# Sequential Mutation of an Antibody Fv against a TRCF Domain-Containing Protein

The target is a bacterial TRCF domain-containing protein.

Target sequence: VQRDKSECLINLRVDAYIPETYIADGPGRIEAYKRIAAIQTPEDAADVLDELIDRYGDPPPSVSDLVNVSLARVQA

Starting antibody Fv, VH and VL: VH: EVQLVESGGGLVQPDGSLRLSCAVSGYSIDSVNFFNWIRQTPGKGLEWVASVFLRNYPHYNPSVKGRITISRDGSKNTFYLQMNSLRAEDTAVYYCAKGGGPYVRDRLGVWGQGTLVTVSS VL: DIQLTQSPSSLSASVGDRVTITCRASKSLYHRGRNYLNWYQQKPGRAPKLLIYAASNLQSGVPSRFSGSGSGTDFTLTISSLQPEDFATYYCQQDVSFSLTFGQGTKVEIK

Folding the sequences together gives this model.
């Protein structure tokens, strides 16, 4: 069920993705994609970004773009 | 290097209007996660004025709501603060600040140098 | 609104002294494993500069003599060995919600 959202986000934009240099662990990257796909509110988006920063450090622009795209789809 | 430069400050009469600009270099404003206007006076210190989270989620201090609007122009890589119905208490140095990248919600990690707005007749 | 009260409002200290500034919040700043309290340094005529984020994380480029601690409603900024360039005003700030607030500031003067 969640696979469809995660795969959709992965295929949406070349510049909106989680690079291996940010999250090297494959399972960790998949979990992060799932967390981003589950965003429903601006508060959810802020929480996800804060948790990523705490675990992996400063996200690159491609990760911020991914969060922005995920939230925009739900709010549209 | 990311830089923020405010402009548009100056002397304005009460009930007047003014638009402040925050030009961003070294970073696309389309990727800014949190953009903020903060003002400072000797009497009230640092006071949050307005923010926009991601692209479309603005928040305003109740003390300025209805008189102030935050906006952006991606083609100029610039944020704006439109201020209407200005009052003496709006006199302050206005800073823009961003929390993009690692500074979600707004650790105000990158600041401009400020622009002075003076409201007096 | 979440009010932040800093103590002291001002202090004088000598180079080499350990300086401690406190910030007390009217509500808990803890949310989902993170304390949403940041510290800034401001020198006259300049914009504030971020020192500490999320209560205890040192911002890149900030000297290691600066540290932050605390949780919930009570937070502390410590300068372990005060230097002449640390003359400034220090502010705490909360971002647990989208409505940001700042402490009133603590002015640190070098004797």
């Amino acid at each position: 069920v969640q696979r469809d959202k995660s795969e959709c986000l992965i295929n949406l934009r070349v510049d909106a993705y989680i690079p291996e240099t940010y999250i090297a662990d494959g399972p960790g990257r998949i979990e992060a994609y799932k967390r981003i796909a589950a965003i429903q509110t601006p508060e959810d988006a802020a929480d996800v970004l804060d948790e990523l920063i705490d675990r992996y450090g400063d996200p690159p622009p491609s990760v911020s773009d991914l969060v922005n795209v995920s939230l925009a789809r739900v709010q549209a | 290097e990311v830089q923020l430069v405010e402009s548009g400050g100056g002397l304005v009469q009460p009930d007047g209007s003014l638009r402040l600009s925050c030009a961003v270099s070294g970073y696309s404003i389309d990727s800014v996660n949190f953009f903020n206007w903060i003002r400072q006076t000797p009497g009230k210190g640092l006071e949050w004025v307005a923010s926009v989270f991601l692209r479309n989620y603005p928040h305003y201090n109740p003390s300025v709501k209805g008189r102030i609007t935050i906006s952006r122009d991606g083609s100029k890589n610039t944020f704006y603060l439109q201020m209407n119905s200005l009052r003496a208490e709006d006199t302050a140095v206005y800073y823009c600040a961003k929390g993009g990248g690692p500074y979600v919600r707004d650790r105000l990690g990158v600041w401009g140098q400020g622009t002075l707005v003076t409201v007096s007749s | 609104d979440i009010q932040l009260t800093q103590s002291p409002s001002s202090l004088s200290a000598s180079v080499g002294d350990r300086v401690t500034i406190t910030c007390r919040a009217s509500k808990s700043l803890y949310h989902r494993g993170r304390n949403y309290l940041n510290w800034y340094q401001q020198k006259p005529g300049r914009a504030p500069k971020l020192l500490i984020y999320a209560a205890s994380n040192l911002q890149s480029g900030v000297p290691s003599r600066f540290s932050g601690s605390g949780s919930g409603t009570d937070f502390t900024l410590t300068i372990s060995s005060l230097q002449p360039e640390d003359f400034a005003t220090y502010y705490c700030q909360q971002d647990v919600s989208f409505s940001l607030t700042f402490g009133q500031g603590t002015k640190v003067e070098i004797k």

All structures and binding effects reported here were computed rather than measured; plausible as they may be, they are predictions only.

## Round 1: VH I29V + V32Y + H59L + V104I

Residues are numbered sequentially along each chain. The first round changed four VH positions. Ile29 and Val32 in CDR-H1 and His59 in CDR-H2 had no steady target contact, whereas Val104 in CDR-H3 packed on the target's Ala46 and Leu49. Under I29V + V32Y + H59L + V104I, the predicted affinity of this binder moved upward, and the variant became the template. Tyr32 now packed on target Ile53, Asp58 and Pro59 and hydrogen-bonded to Asp58. Ile104 added Asp50 to its packing and gained a backbone hydrogen bond to it. Leu59 only grazed Pro42, and Val29 remained without contact. Larger side chains at 32 and 104 probably filled the interface better, but the four mutations were not separated.

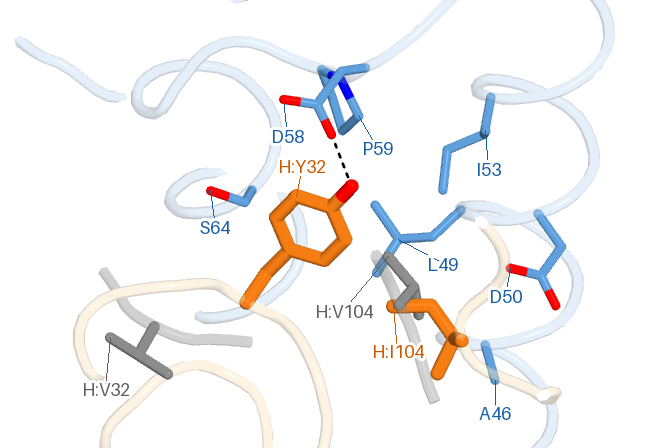
VH V32Y and V104I near target residues Ala46, Leu49, Asp50, Ile53, Asp58, Pro59 and Ser64, with old side chains in gray, new ones in orange and the target in blue. These views use one predicted model apiece and draw its polar contacts as dashes; a bond that most other predictions lack is treated as absent in the text.

## Round 2: VH R105L

Arg105 in CDR-H3 formed a salt bridge with the target's Asp47, and its backbone hydrogen-bonded to Asp50. R105L put a neutral, greasy side chain there. In the R105L variant, the modelled bond with the target was far weaker than in the template, which was retained. No reliable placement emerged for Leu105, so its new contacts cannot be described. The likely reason is that leucine has no charge to offer Asp47.

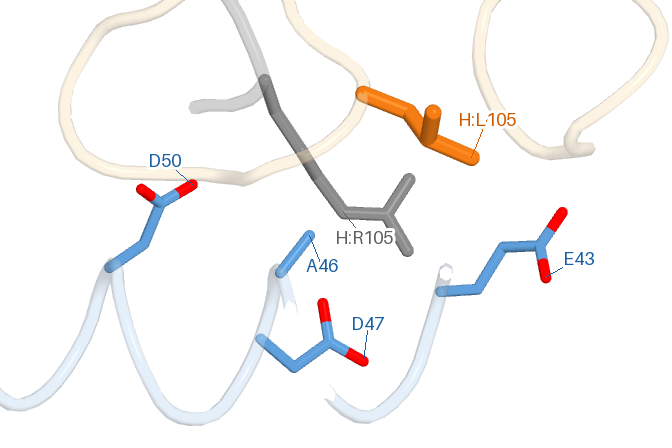
VH R105L, laid onto the earlier design's pose, near target residues Glu43, Ala46, Asp47 and Asp50.

## Round 3: VH R105D

The same arginine, with its salt bridge to target Asp47, was next replaced by an acid. Binding-wise, the R105D variant was predicted to be severely impaired, and the template stood. Again the model gave no dependable position for the new residue. Aspartate reverses the charge and would be expected to repel Asp47 and Asp50.

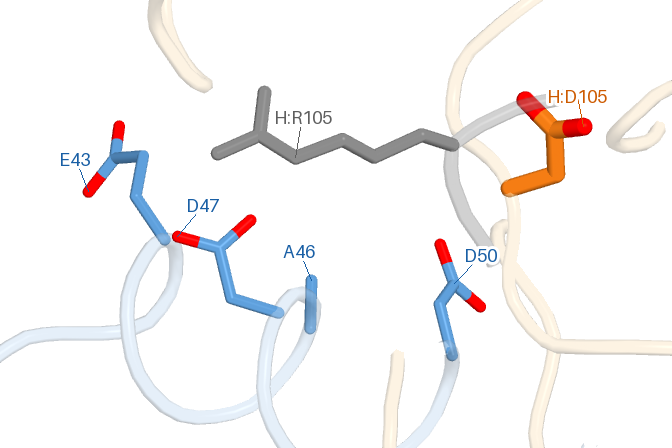
VH R105D, laid onto the earlier design's pose, near target residues Glu43, Ala46, Asp47 and Asp50.

## Round 4: VH L54Y

Leu54 in CDR-H2 packed on the target's Val67 and Asn68, and its backbone hydrogen-bonded to Asn68. Under L54Y, the predicted affinity of this binder moved downward, and the mutation was not kept. Tyr54 packed on Ser64 and hydrogen-bonded to Asp65 instead, while VH Leu59 came to pack on Pro42. The new polar contact apparently did not repay the lost hydrophobic contact with Val67.

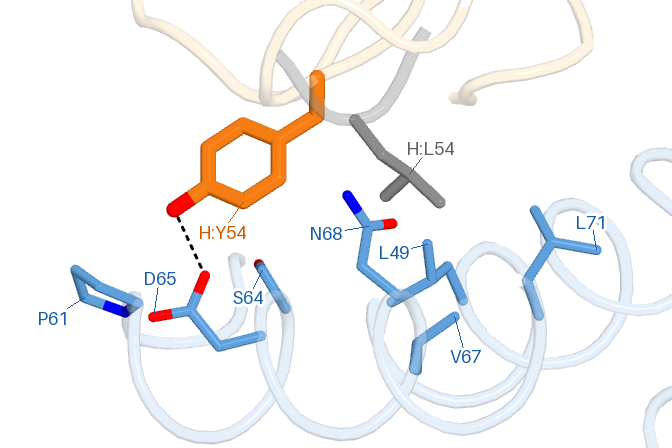
VH L54Y near target residues Leu49, Pro61, Ser64, Asp65, Val67, Asn68 and Leu71.

## Round 5: VH Y103T

Tyr103 in CDR-H3 packed on the target's Asp50, Ile53 and Asp54 and hydrogen-bonded to Asp54. In the Y103T variant, the modelled bond with the target was about as strong as in the template, which was left unchanged. Thr103 kept only a marginal contact with Asp50. VL His31 began to pack on Asp47, but VH Tyr32 no longer packed on Asp58 and the backbone hydrogen bond of VH Arg105 disappeared. These contacts, mostly losses, do not explain the near-even result.

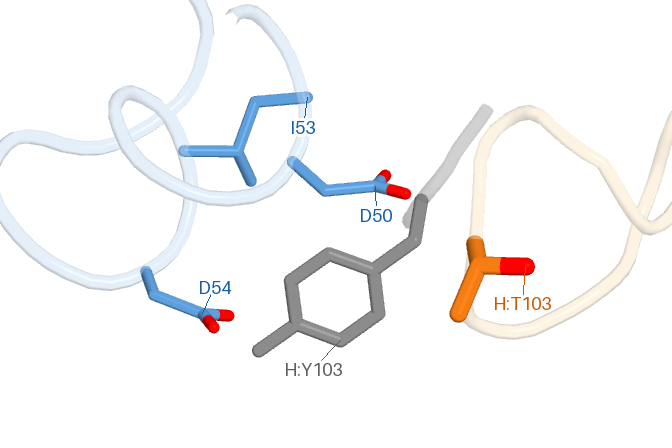
VH Y103T near target residues Asp50, Ile53 and Asp54.

## Round 6: VH R55K + P102W, VL S97K + F98R

This round touched both chains. VH Arg55 (CDR-H2) held a salt bridge with target Asp65, and VH Pro102 (CDR-H3) brushed Ile53. In CDR-L3, VL Ser97 skimmed Glu43, while VL Phe98 packed on Pro42, Glu43 and Ala46 and gave a backbone hydrogen bond to Glu43. Binding-wise, the R55K + P102W + S97K + F98R variant was predicted to be impaired, so the template was retained. Lys55 scarcely met Asp65. Trp102 packed on Asp58, Lys97 on Glu43, and Arg98 kept the Pro42 packing and the backbone bond. VH Tyr32 lost its contacts with Ile53 and Asp58, including the hydrogen bond. Weaker pairing at 55 may have contributed, though no single mutation can be blamed.

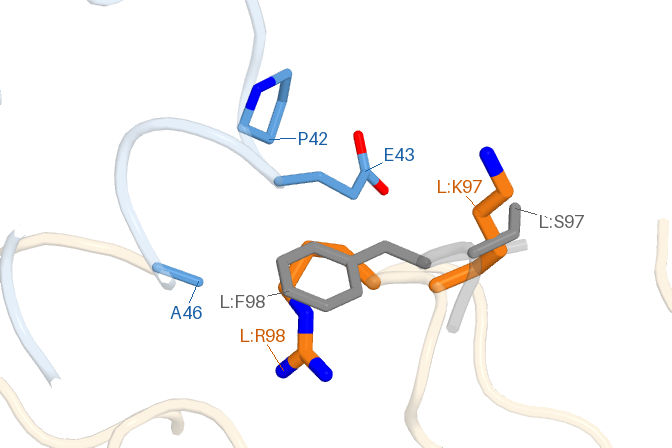
VL S97K and F98R near target residues Pro42, Glu43 and Ala46.

## Round 7: VH Y32L

Tyr32, introduced in Round 1, packed on the target's Ile53, Asp58 and Pro59 and hydrogen-bonded to Asp58. Under Y32L, the predicted affinity of this binder did not move appreciably, and tyrosine stayed in the template. Leu32 packed on Pro59 and Ser64 without any hydrogen bond. Elsewhere, VH Leu54 reached Leu49 and VH Arg105 packed on Glu43. Hydrophobic packing by leucine may have offset the lost polar contact.

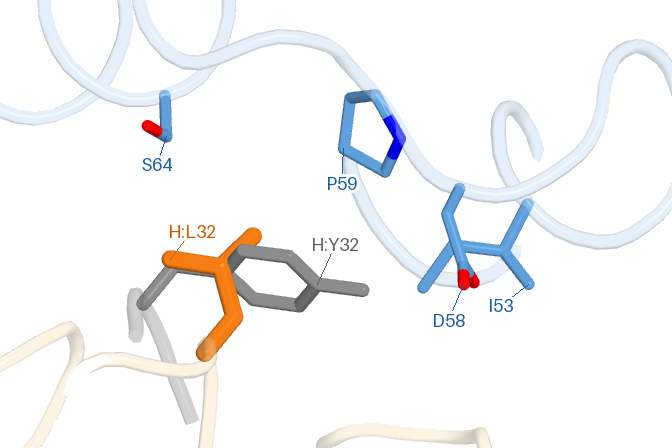
VH Y32L near target residues Ile53, Asp58, Pro59 and Ser64.

## Round 8: VH P58E

Pro58 in CDR-H2 had no steady contact with the target. In the P58E variant, the modelled bond with the target was stronger than in the template, and P58E was carried forward. Glu58 made no steady contact either, and the backbone hydrogen bond from VH Leu54 to Asn68 was lost. The contacts therefore do not explain the gain; any effect of Glu58 would have to be indirect.

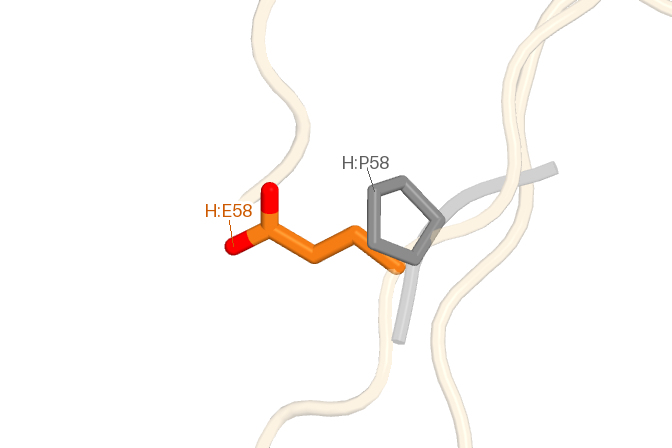
VH P58E, with no target residue close enough to be drawn.

## Round 9: VL L100W

Leu100, at the end of CDR-L3, also lacked a steady target contact. Binding-wise, the L100W variant was predicted to be improved, and it became the new template. Trp100 did not touch the target. On the other chain, however, VH Arg55 now packed on Asp65 and the backbone of VH Tyr57 hydrogen-bonded to Asn68. The large aromatic ring may have acted indirectly, by influencing how the loops settled.

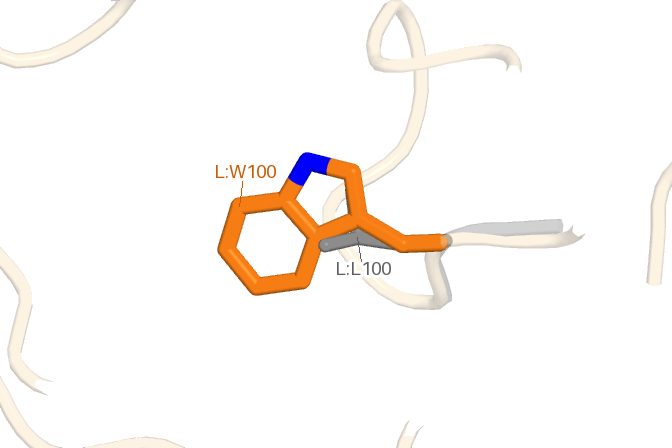
VL L100W, with no target residue close enough to be drawn.

## Round 10: VH E58Y + I104F + R105A, VL S97T

VH Glu58 was free of the target. VH Ile104 packed on target Ala46, Leu49 and Asp50, with a backbone hydrogen bond to Asp50. VH Arg105 packed on Ala46, bridged to Asp47 and also bonded to Asp50 through its backbone; VL Ser97 skimmed Glu43. Under E58Y + I104F + R105A + S97T, the predicted affinity of this binder moved far downward, and the template was kept. None of the four new residues was placed reliably. Losing the charge at 105 is a plausible factor, in line with Rounds 2 and 3, but it was not isolated here.

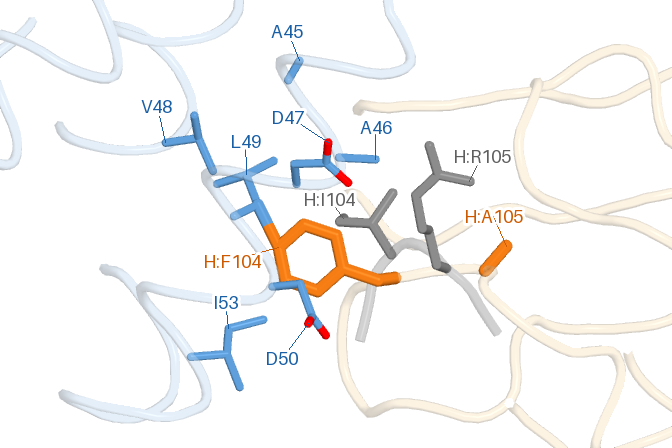
VH I104F and R105A near target residues Ala45, Ala46, Asp47, Val48, Leu49, Asp50 and Ile53.

## Round 11: VH Y103A

Tyr103 still packed on the target's Asp50, Ile53 and Asp54 and hydrogen-bonded to Asp54. In the Y103A variant, the modelled bond with the target was weaker than in the template, which remained in place. Ala103 merely brushed Asp50 and Ile53. VH Arg105 gained packing on Glu43, but VH Arg55 lost its packing on Asp65 and VH Tyr57 its backbone bond to Asn68. Alanine is probably too small to replace the ring, and it cannot supply a side-chain hydrogen bond.

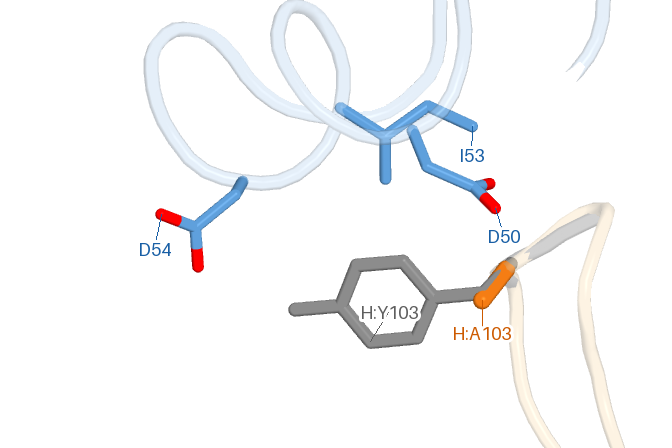
VH Y103A near target residues Asp50, Ile53 and Asp54.

## Round 12: VL S97G

Ser97 in CDR-L3 had only a light contact with target Glu43. Binding-wise, the S97G variant was predicted to be severely impaired, and serine was retained. Gly97 kept the same light contact. The losses lay elsewhere: VH Arg55 packing on Asp65, the VH Tyr57 backbone bond to Asn68, and VL His31 packing on Asp47. Glycine's flexibility may have loosened the loop, although the contacts alone do not account for so large a drop.

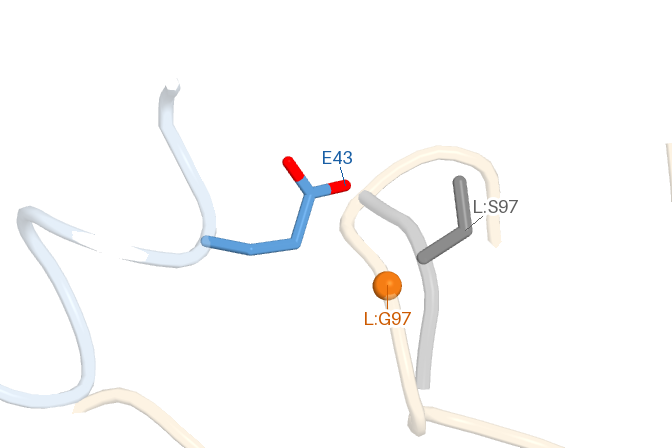
VL S97G near target residue Glu43.

## Round 13: VH L54F + Y57D + P102E + Y103K

Leu54 packed on target Val67 and Asn68. Tyr57 in CDR-H2 packed on Pro42, Leu71 and Gln75, with a backbone hydrogen bond to Asn68. Pro102 packed on Ile53, and Tyr103 made its usual contacts with Asp50, Ile53 and Asp54. Under L54F + Y57D + P102E + Y103K, the predicted affinity of this binder moved far downward, and the template stood. No trustworthy pose was found for the new side chains. A charged acid at 57 would suit Leu71 poorly, but the four mutations remain entangled.

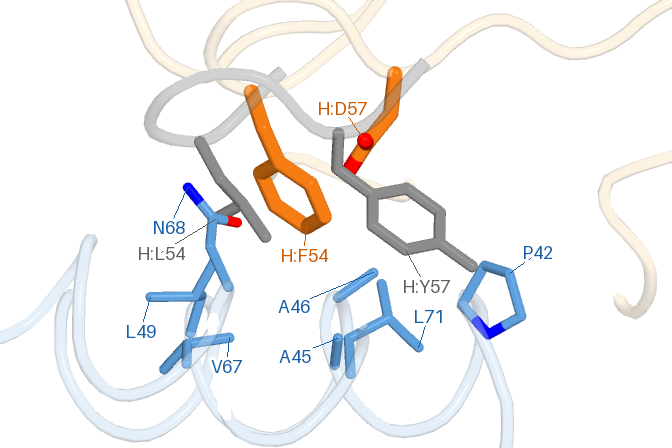
VH L54F and Y57D near target residues Pro42, Ala45, Ala46, Leu49, Val67, Asn68 and Leu71.

## Round 14: VH F53R + Y57R + Y103H + R105K

Phe53 in CDR-H2 packed on target Pro42, beside the contacts of Tyr57 with Pro42, Leu71 and Gln75. Tyr103 and Arg105 held Asp54 and Asp47 respectively. In the F53R + Y57R + Y103H + R105K variant, the modelled bond with the target was far weaker than in the template, which was kept. The replacements had no reliable placement. Exchanging two aromatic rings for charged chains may have cost hydrophobic packing; the share of each mutation is unknown.

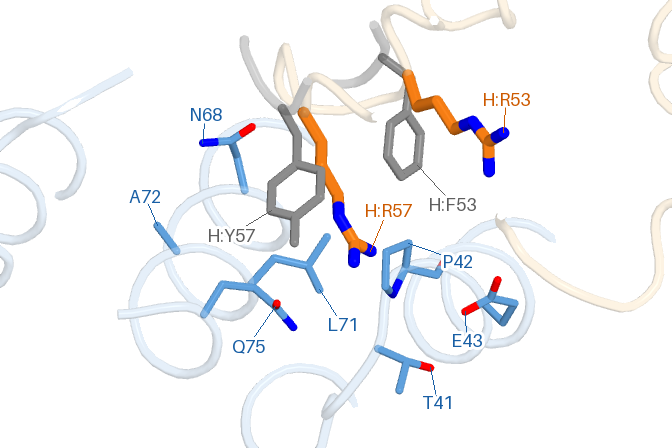
VH F53R and Y57R, laid onto the earlier design's pose, near target residues Thr41, Pro42, Glu43, Asn68, Leu71, Ala72 and Gln75.

## Round 15: VH L54K + N56T, VL R32K + V96H

VH Leu54 packed on target Val67 and Asn68, and the backbone of VH Asn56 hydrogen-bonded to Asn68. VL Arg32 in CDR-L1 packed on and bridged to Asp47, despite the like-charged Arg35 of the target nearby; VL Val96 in CDR-L3 grazed Glu43. Binding-wise, the L54K + N56T + R32K + V96H variant was predicted to be severely impaired, and none of it was carried forward. The binder shifted on the target. The Lys54 side chain hydrogen-bonded to the backbone of Pro59, Lys32 bridged to Glu51, Thr56 kept its backbone bond, and His96 still only grazed Glu43. VL Ser97 gained packing on Glu43, but VH Tyr32 lost its Asp58 bond and Ser64 packing, and VH Phe53 left Pro42. Lysine's charge suits Val67 poorly, one possible factor among four.

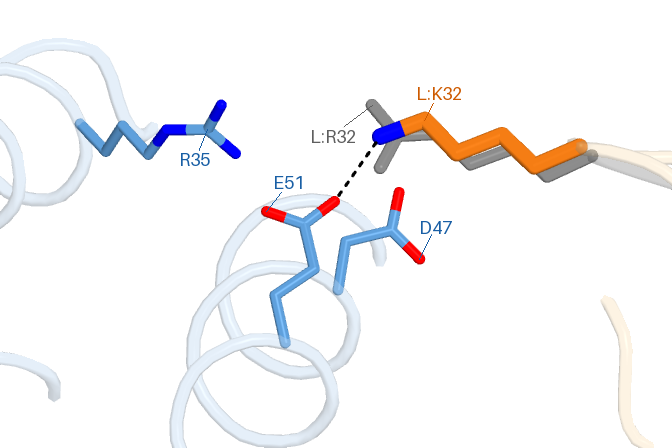
VL R32K near target residues Arg35, Asp47 and Glu51.

## Round 16: VH F53L + L54F + L59I + Y103G

Phe53 packed on target Pro42, Leu54 on Val67 and Asn68, and Tyr103 on Asp50, Ile53 and Asp54; Leu59 just reached Pro42. Under F53L + L54F + L59I + Y103G, the predicted affinity of this binder moved far downward, and the template was retained. Phe54 packed broadly, on Pro42, Ala45, Leu49, Val67 and Leu71. Leu53 and Ile59 barely met Pro42, and Gly103 barely met Asp50. The backbone bond of VH Arg105 and the packing of VL Phe98 on Glu43 were lost, despite small gains by VH Tyr32, Arg55 and Ile104. Loss of the aromatic ring at 103 may have outweighed the wider packing at 54.

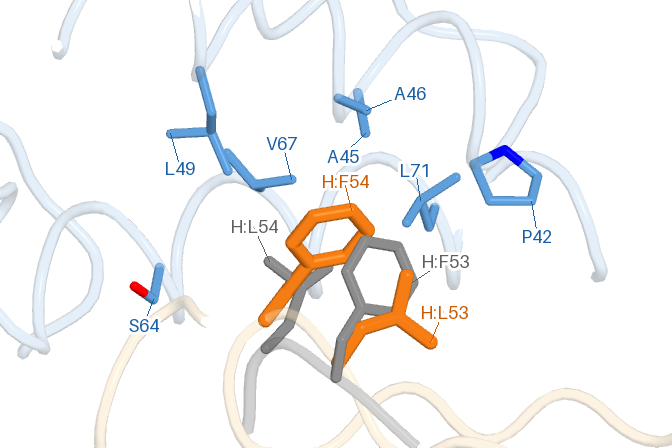
VH F53L and L54F near target residues Pro42, Ala45, Ala46, Leu49, Ser64, Val67 and Leu71.

## Round 17: VL V96Y

Val96 grazed target Glu43. In the V96Y variant, the modelled bond with the target was weaker than in the template, and valine stayed. Tyr96 made no more of Glu43 than valine had. VH Arg105 gained packing on Glu43, while VH Tyr32 lost Ser64, VH Tyr57 its backbone bond to Asn68, and VL His31 its packing on Asp47. The bulkier ring may have disturbed neighbouring loops.

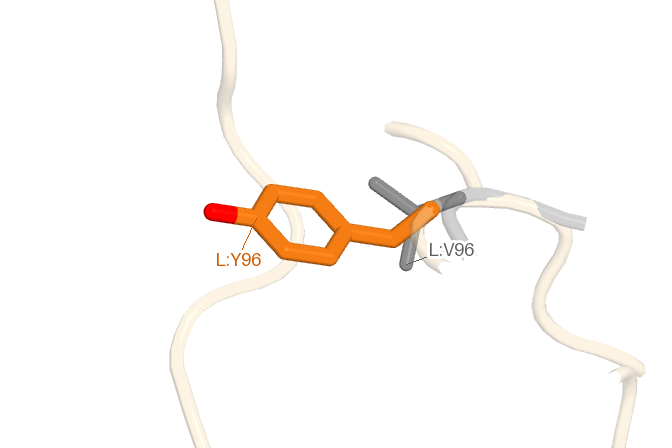
VL V96Y, with no target residue close enough to be drawn.

## Round 18: VH Y103S

Tyr103 was tested once more, with its packing on target Asp50, Ile53 and Asp54 and its hydrogen bond to Asp54 intact. Binding-wise, the Y103S variant was predicted to be impaired, and tyrosine remained. Ser103 hydrogen-bonded to Asp50 instead. VH Phe53 moved its packing from Pro42 to Leu49, the backbone bond of VH Arg105 was lost, and VL His31 no longer packed on Asp47. Serine can form a polar contact but lacks the ring's packing surface, a likely reason for the decline.

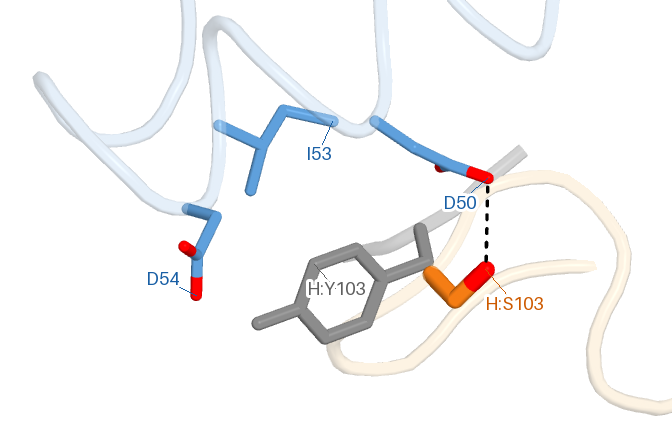
VH Y103S near target residues Asp50, Ile53 and Asp54.

## The final design

The best design overall was the template established in Round 9. It carried VH I29V, V32Y, P58E, H59L and V104I together with VL L100W, and its predicted binding was far stronger than that of the starting Fv.

Final antibody Fv, VH and VL: VH: EVQLVESGGGLVQPDGSLRLSCAVSGYSVDSYNFFNWIRQTPGKGLEWVASVFLRNYELYNPSVKGRITISRDGSKNTFYLQMNSLRAEDTAVYYCAKGGGPYIRDRLGVWGQGTLVTVSS VL: DIQLTQSPSSLSASVGDRVTITCRASKSLYHRGRNYLNWYQQKPGRAPKLLIYAASNLQSGVPSRFSGSGSGTDFTLTISSLQPEDFATYYCQQDVSFSWTFGQGTKVEIK

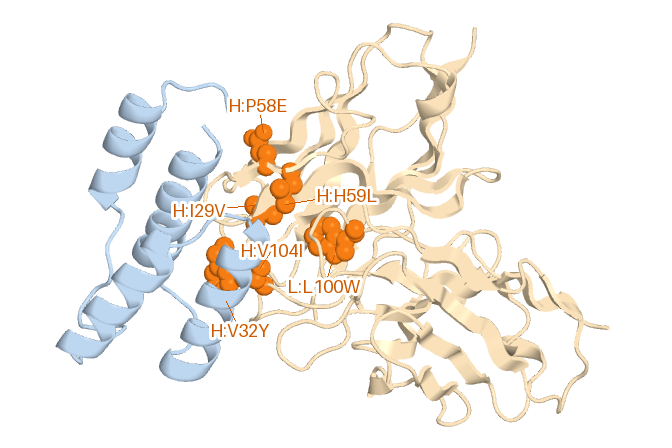
The whole final complex, with the target in pale blue, the binder in pale orange and the side chains that differ from the start as orange spheres.

## What this target wants from a binder

The predictions favored a positively charged CDR-H3 tip against the target's acidic helix. VH Arg105 met Asp47, and both leucine and aspartate there were strongly disfavored on their own. Alanine and lysine also failed, but only in combinations, so whether lysine could serve remains open. Beside it, Ile104 suited the patch formed by Ala46 and Leu49, although its benefit was never isolated.

At VH 103, tyrosine was the safest choice, spanning Asp50, Ile53 and Asp54. Alanine and serine were worse in the final template, whereas threonine was roughly neutral in an earlier one. At VH 32, tyrosine and leucine performed about equally, so a sizeable side chain seemed to matter more than a particular hydrogen bond.

In CDR-H2, leucine at 54 was preferred to tyrosine against Val67; phenylalanine and lysine were tried only in failing combinations. Aromatic residues at 53 and 57 fitted Pro42 and Leu71, and charged replacements are best avoided, with the caution that they were never tested alone. Arg55 offered a partner for Asp65.

On VL, the predictions favored keeping Ser97 and Val96, since glycine and tyrosine, respectively, were harmful despite little change in direct contact. Arg32 and Phe98 contributed contacts with Asp47 and with the Pro42 region, but their replacements were tested only in groups. Finally, P58E and L100W showed that positions away from the target can also matter, for reasons the contacts leave unresolved.